# A minibinder against an acidic face of a DUF3052 family protein

The surface we are looking at belongs to a bacterial DUF3052 family protein. It consists of a helix and its neighbouring loops, crowded with aspartates and glutamates, with two phenylalanines among them. Across it lies a helical minibinder of 64 residues. The structures and effects I describe are a model's predictions, plausible but untested by experiment.

Here is the target: MNQPDSAPAVGRTAETSEGPAAKMGLSEGKLVQELGFDEDIDFDFRNTLEDELGSELLTEEDQEPVDAVLLWWREADGDVDDLADALMDSQTTLDTGGALWLLTPRNGRDGHVPPADIAEAAPTAGLHVTTTAGVSADWSATRLVGKRNL

And here is the starting binder: PTPHEREEAALREILEPIYLARLIANASGNSPLSPAQQLARHERQADRLVDVFNAKLRKRRAKQ

A model of the two together, with the target as the first chain:
């Protein structure tokens, strides 16, 4: 009997071979600041990220330079102008060449943020969108980098 | 303890069962953390949620 069901094994291999850190271009020893932490975030995603980095995510109270910033943002956190301000503030600790990862609820979920608002806020904050990707059933990620790094 | 301190303690007790299920799920995964380390992570996350709640409450009071 051949194995016509090997397609699920290939899919599983692809999914299990890439964790949160790899998706973000990060590896053990990198520092990540987490902003916008609340009860609605994807705890499995962030806990797995911490495990892969080998350290806890830094908080809004930490001021040391980081390799990336993870910002959880939902519609209730503010309008497009508030988002632009948050994106500007999120860059304060970001090292040169680092990326800001904006996490927003997916379309159809509570707190969904329209892509047009992200597209408007990013350039206002001096950022360029490079990548968008699904993180989970509930959250989407947008990778933002400074315009000088284009 | 102050009324705010009692409120914070009550929130931690409410939040802990929610995070226990995540601790059990992580223990069945490929987490490098021991069960004790995972519990400590859960407690830190509960403390952080209480801080988020208190920050929201302070903003409401400032607007009044």
């Amino acid at each position: 009997m051949n194995q016509p069901d090997s397609a699920p094994a290939v899919g599983r291999t692809a999914e299990t071979s890439e964790g949160p850190a790899a998706k973000m271009g990060l590896s053990e020893g990198k520092l990540v600041q987490e902003l916008g932490f609340d009860e609605d975030i994807d705890f499995d995603f962030r806990n797995t990220l911490e495990d892969e980095l080998g350290s806890e995510l830094l908080t809004e109270e930490d001021q040391e330079p980081v390799d990336a910033v993870l910002l959880w943002w939902r519609e209730a956190d503010g309008d497009v102008d508030d988002l632009a301000d948050a994106l500007m503030d999120s860059q304060t600790t970001l090292d040169t060449g680092g990326a800001l990862w904006l996490l927003t609820p997916r379309n159809g979920r509570d707190g969904h943020v329209p892509p047009a608002d992200i597209a408007e806020a990013a350039p206002t904050a001096g950022l360029h969108v490079t990548t968008t990707a699904g993180v989970s059933a509930d959250w989407s990620a947008t990778r933002l980098v400074g315009k000088r790094n284009l | 303890p102050t009324p705010h301190e009692r409120e914070e303690a009550a929130l931690r007790e409410i939040l802990e069962p929610i995070y226990l299920a995540r601790l059990i799920a992580n223990a069945s995964g490929n987490s490098p953390l021991s069960p004790a380390q995972q519990l400590a992570r859960h407690e830190r996350q509960a403390d952080r949620l209480v801080d988020v709640f208190n920050a929201k409450l302070r903003k409401r009071r400032a607007k009044q």

The binder's second helix makes most of the contacts. Its Q45, R48, L49 and V52 gather around target F37, while its R41, R44, R48 and K56 pair with acidic side chains. From the first helix, binder R22 rests on target F43, and in the connecting loop, binder S31 and P32 meet target D51.

Each round makes substitutions in the best binder so far, which I call the reference.

## The second helix over target F37

Round 1 brings Q45E and A55R. It would seem that they leave predicted affinity for the target lower. The glutamate keeps the glutamine's packing against target F37 and F43 and its hydrogen bond to target N47, and even adds a salt bridge to target R46. Position 55, previously out of contact, now grazes target E60. The contacts don't explain the loss, though an extra negative charge may be unwelcome on such an acidic face.

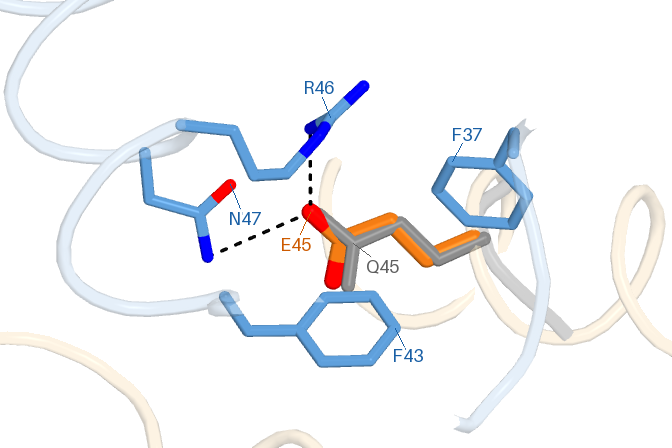
Q45E beside target F37, F43, R46 and N47, with the old side chain gray, the new one orange and target residues blue. Each close-up shows one of several predicted models, with close polar atoms joined by dashes; some don't hold up in repeat predictions, and the text doesn't count them.

In round 2, H42A and R48H render the binder far more potent at binding the target, as modelled. Position 42 makes no lasting contact either way. R48 forms salt bridges with target E34 and E60, but also sits near the positive target R46. Histidine keeps the packing on target F37 and T59 and hydrogen-bonds to target E60. Being mostly neutral, it may ease that repulsion, although the two substitutions aren't tested apart. Binder N26 also gains a hydrogen bond to target N47. We carry both substitutions forward.

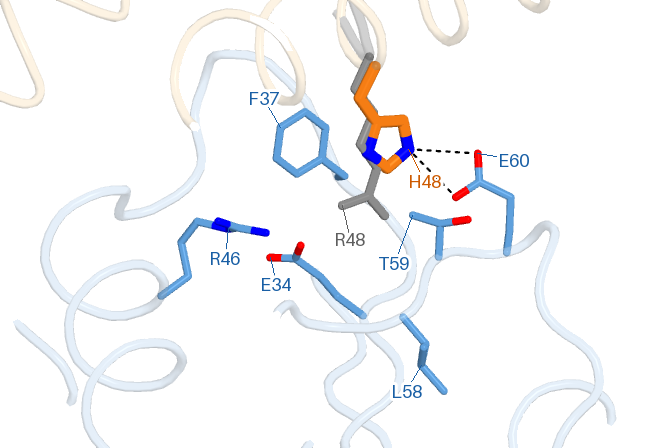
R48H among target E34, F37, R46, T59 and E60.

A note on round 3, L49R with V52N: predicted binding goes down sharply. L49 lies against target F37, D38 and E39, and V52 against target F37. The arginine adds salt bridges to both acids, and the asparagine bonds to the backbone of target F37. But the binder shifts, losing contacts made by its R22, N26 and P32. I infer that the new polar contacts are a poor trade for nonpolar cover over the ring.

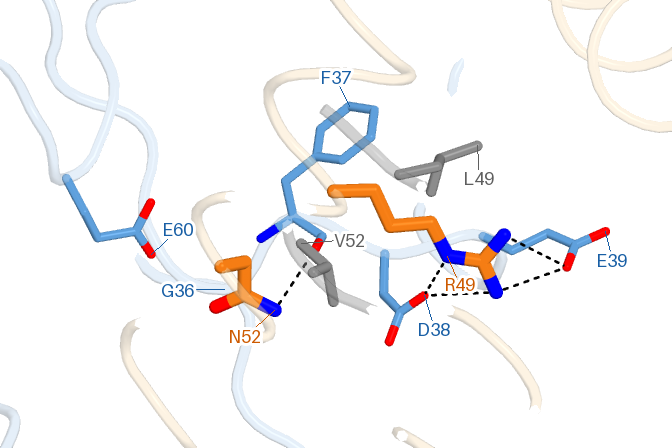
L49R and V52N with target G36, F37, D38 and E39.

For round 4, our calculations indicate that N26R, N30K and L49E strongly disfavor complex formation. In the reference, N26 bonds to target N47, N30 brushes target D51, and L49 lies on the target's F37 loop. The variant cannot be placed reliably, so we have no new contacts to read. A glutamate beside target D38 and E39 is one plausible cause.

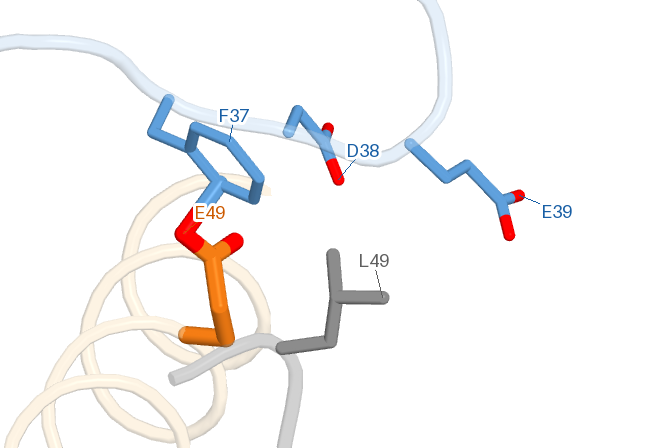
L49E with target F37, D38 and E39.

Round 5 tries S31Y and V52Y, which would seem to leave computed affinity lower. At 31, a hydrogen bond to target D51 gives way to one with target D44, plus packing on target N47 and D51. At 52, tyrosine keeps hold of target F37 and also reaches target D38. The binder moves, and its H48 leaves target T59. Perhaps the two bulky rings cannot fit without disturbing their neighbours.

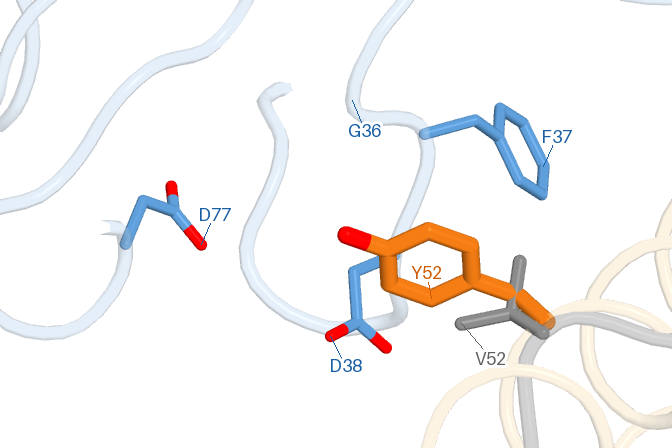
V52Y near target G36, F37, D38 and D77.

In round 6, Q45G and H48N are predicted to render the binder much less potent. The original side chains both lie against target F37, with hydrogen bonds to target N47 and E60 respectively. No dependable bound arrangement emerges for the variant. Glycine removes a side chain and tends to loosen helices, while asparagine offers less packing surface than histidine, so either could contribute.

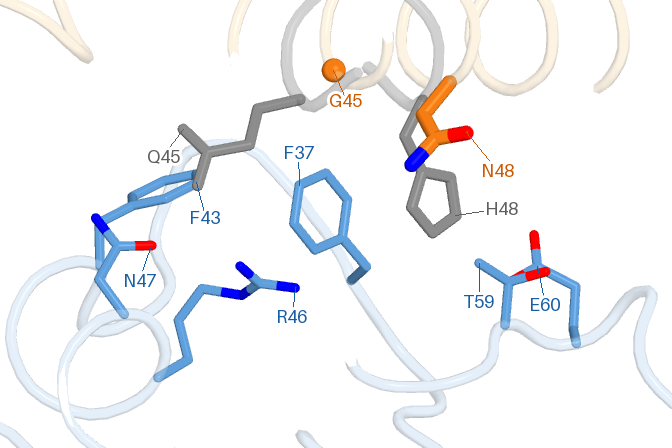
H48N and Q45G laid onto the reference pose, with target F37, F43, N47, T59 and E60.

For R44Y and L49H, in round 7, the note reads: expected binding falls steeply. Binder R44 normally pairs with target E56, and tyrosine cannot supply that charge. Histidine, meanwhile, puts a polar ring where leucine meets target F37, D38 and E39. Both are reasonable suspects, but the model gives no trustworthy complex in which to check.

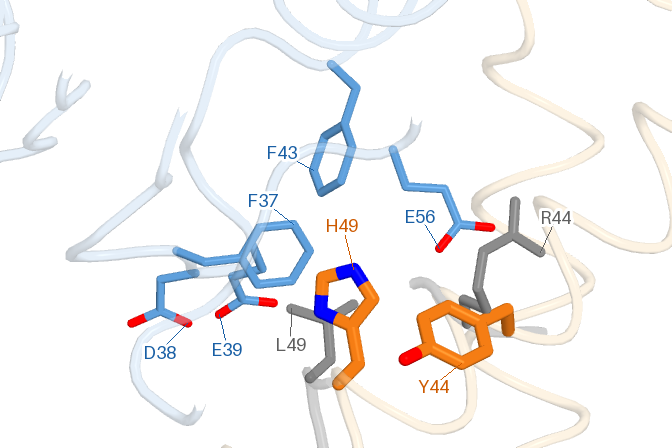
L49H and R44Y laid onto the reference pose, with target F37, D38, E39 and E56.

## The target helix and its flanking acids

In round 8, our calculations indicate that R41K and H48K favor complex formation. K41 keeps a salt bridge to target E50 but gives up arginine's contacts with target N47 and D51. K48 stays on target F37 and trades target T59 and E60 for a salt bridge to target E34. It also sits near target R46, so a positive charge is evidently tolerable here.

The binder's first helix changes partners too: R22 pairs with target E39, L23 takes over target F43, and nearby S28 makes a backbone hydrogen bond to target D44. These gains may outweigh the hydrogen bonds lost by binder N26 and S31. Both lysines enter the reference.

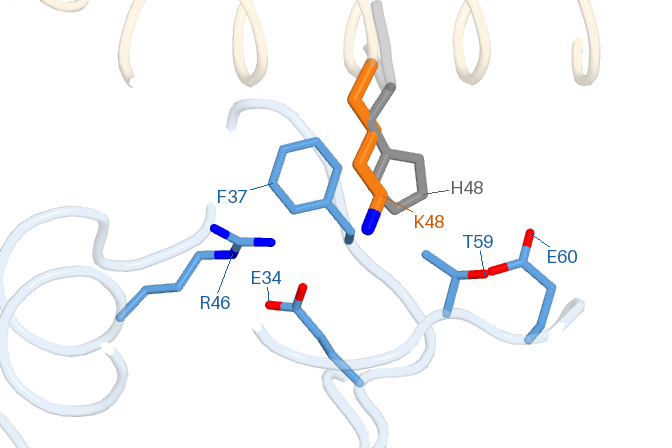
H48K among target E34, F37, R46, T59 and E60.

Round 9 combines L23V, L33D and K41L, and it would seem that modelled affinity ends up far lower. The variant finds no convincing placement. Valine shortens the side chain lying on target F43, aspartate puts an acid where leucine skims target D51, and K41L removes the charge paired with target E50. We cannot divide the blame among them.

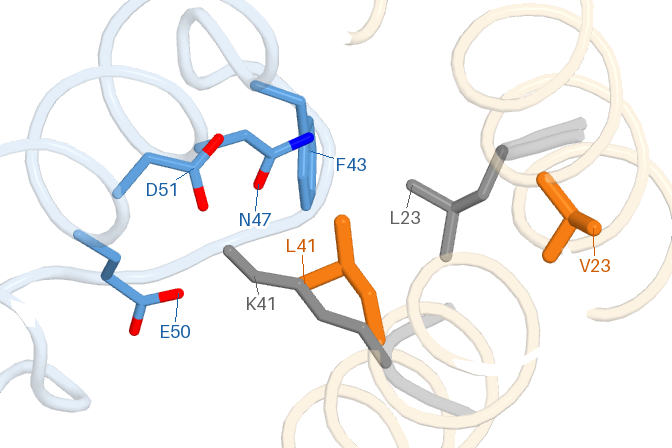
K41L and L23V with target F43, N47, E50 and D51.

In round 10, L23Y and K41L render the binder far less potent in the prediction. Tyrosine loses leucine's contact with target F43, and L41 only grazes target N47 and E50, with no salt bridge. The binder shifts, and its bridges to target E34 and E39 go too. This round and the previous one suggest that leucine at 23, a positive charge at 41, or both, help seat the binder.

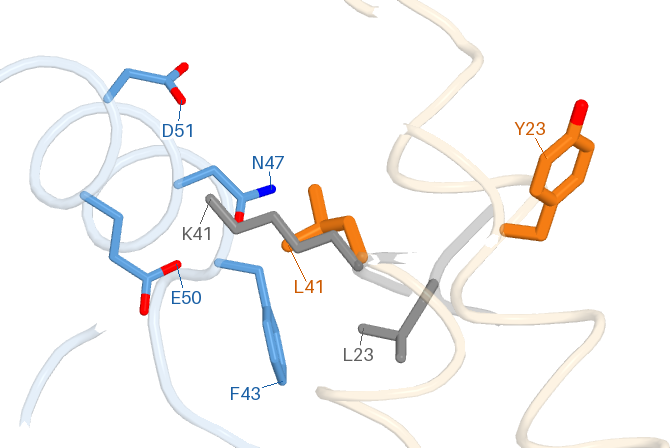
K41L and L23Y with target F43, N47, E50 and D51.

A note on L33F and K48A, round 11: computed binding goes down. Where L33 hardly reaches target D51, phenylalanine spreads over target E50, D51, G54 and S55, and the pose changes. A48 still touches target F37 but cannot pair with target E34. The added loop packing may fail to repay what the lysine supplies.

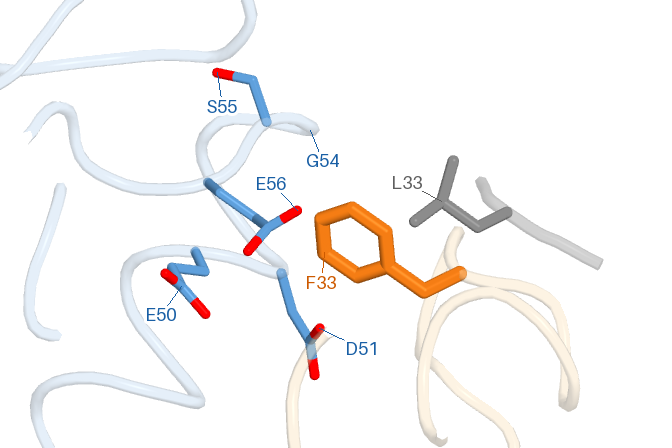
L33F with target E50, D51, G54 and S55, the old binder laid onto the new pose.

In round 12, our calculations indicate that A21R, K41R and K48H disfavor complex formation. Position 21 has no steady partner before or after. R41 regains target N47 and D51, and H48 regains target T59 and E60, but the contacts that binder R22, L23 and S28 picked up in round 8 disappear. This is the round 2 design plus A21R, so the loss may simply reflect undoing round 8. The lysines stay.

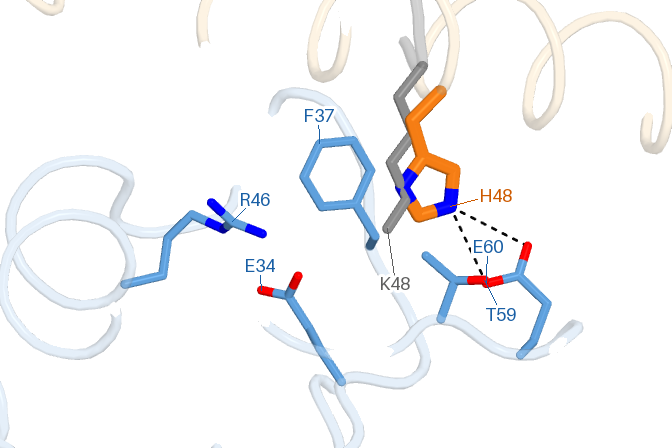
K48H among target E34, F37, R46, T59 and E60.

## The binder's outer positions and the patch around target F43

Round 13 makes A9R and Q37E. They would seem to leave predicted affinity about where it was. Neither position engages the target, with the old side chain or the new, which probably explains the indifference. The reference is unchanged.

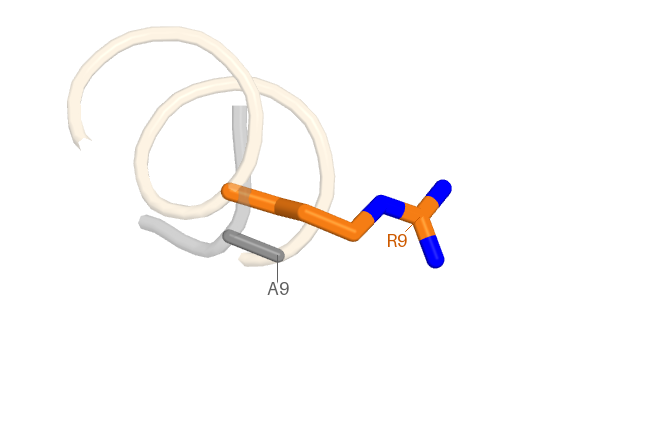
A9R, with no target residue close enough to draw.

In round 14, Q45R and L49I are expected to render the binder far less potent. In this reference, Q45 lies on target F43 and bonds to target N47, while L49 touches both target phenylalanines. The model cannot settle on a complex for the variant. Arginine may be too long, or too near target R46, and isoleucine branches closer to the backbone than leucine, which could spoil the fit.

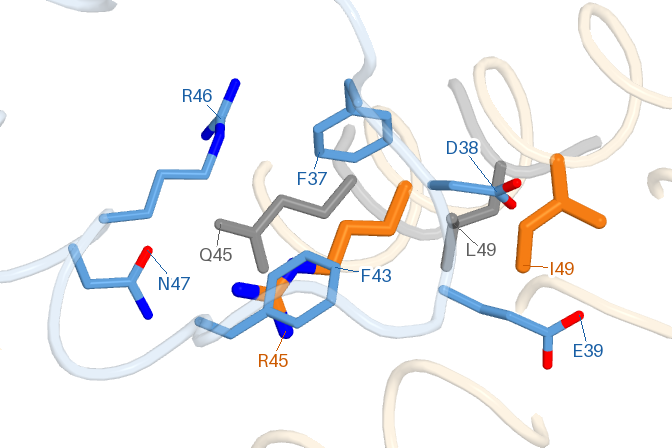
Q45R and L49I laid onto the reference pose, with target F37, D38, E39, F43, R46 and N47.

A note on round 15, with N26K, K41R and K48H: predicted binding goes up. R41 again reaches target N47 and D51 as well as E50, and H48 exchanges target E34 for T59 and E60. Binder S31 recovers target D51, and binder Q45 recovers target F37. This time, binder R22 and L23 keep their hold on target E39 and F43.

Only N26K separates this variant from the round 2 design, so it earns the credit for the advance over that design. Yet lysine, like the reference's asparagine, only brushes target D44. Direct contacts don't explain the gain; longer-range attraction to the acidic surface might. This becomes the reference.

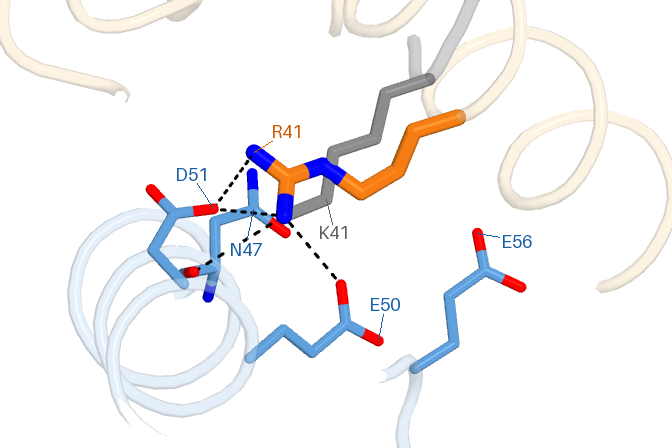
K41R with target N47, E50, D51 and E56.

For round 16, our calculations indicate that K26M and L49R disfavor complex formation. Methionine gains packing on target F43 but removes the charge near target D44. R49 forms salt bridges with target D38 and E39 while losing leucine's contact with target F37. As in round 3, those bridges accompany a poorer design, though neither round tests L49R alone.

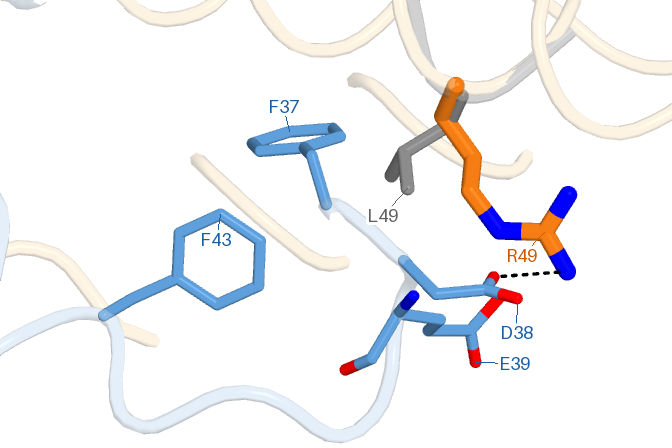
L49R with target F37, D38, E39 and F43.

Round 17 brings Y19L, Q45R and L49V, which would seem to leave modelled affinity much lower. Y19 only skims target E39, whereas Q45 spans both target phenylalanines and L49 covers target F37, D38 and E39. With no reliable structure for the variant, I can only suspect the two central substitutions.

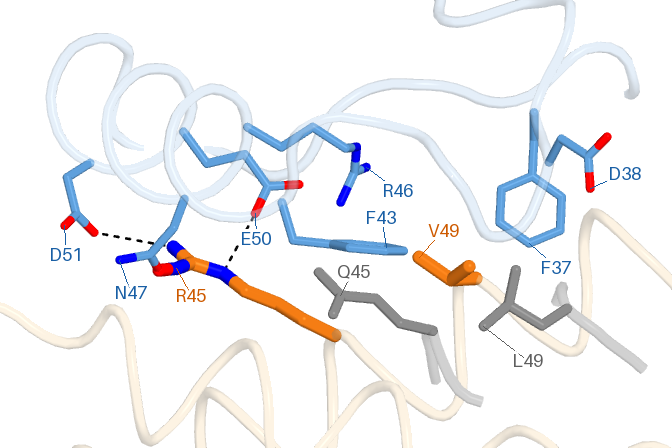
Q45R and L49V with target F37, D38, F43, R46 and N47.

## The whole interface

The best design overall comes from round 15. It carries N26K, H42A and R48H, has a confidently modelled interface, and is predicted to bind far better than the start.

Here is its sequence: PTPHEREEAALREILEPIYLARLIAKASGNSPLSPAQQLARAERQADHLVDVFNAKLRKRRAKQ

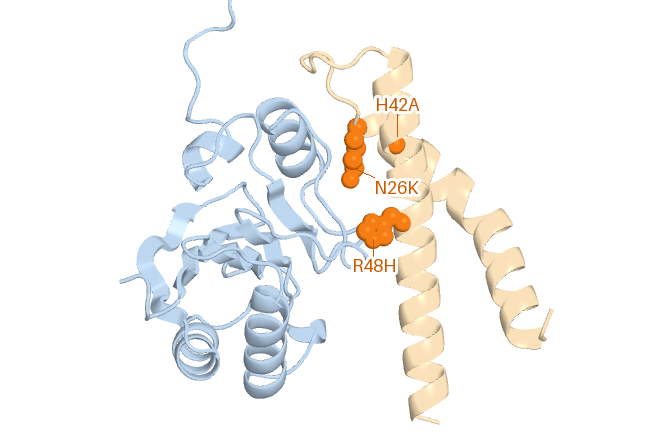
The final complex, with the target pale blue, the binder pale orange and side chains that differ from the start as orange spheres.

So what does this target want? The predictions favor cover for its F37 and F43, supplied by the binder's nonpolar L23, L49 and V52, together with Q45, whose neutral amide also bonds to target N47. At binder position 48, they favor histidine, packing on target F37 and bonding to target E60, though lysine also serves alongside K41.

Around that centre, they favor positive side chains: binder R22 for target E39, R41 for target E50 and D51, R44 for target E56, K56 for target D38, and K26 near target D44. The binder's loop meets target D51 through the compact S31 and P32.

The warnings all come from combined substitutions, so they are less specific. Still, every variant that replaces binder Q45, L49, V52 or L23, or removes the charge at 41 or 44, is predicted to bind less well. Above all, the predictions discourage giving up the fit around the two phenylalanines in exchange for extra salt bridges.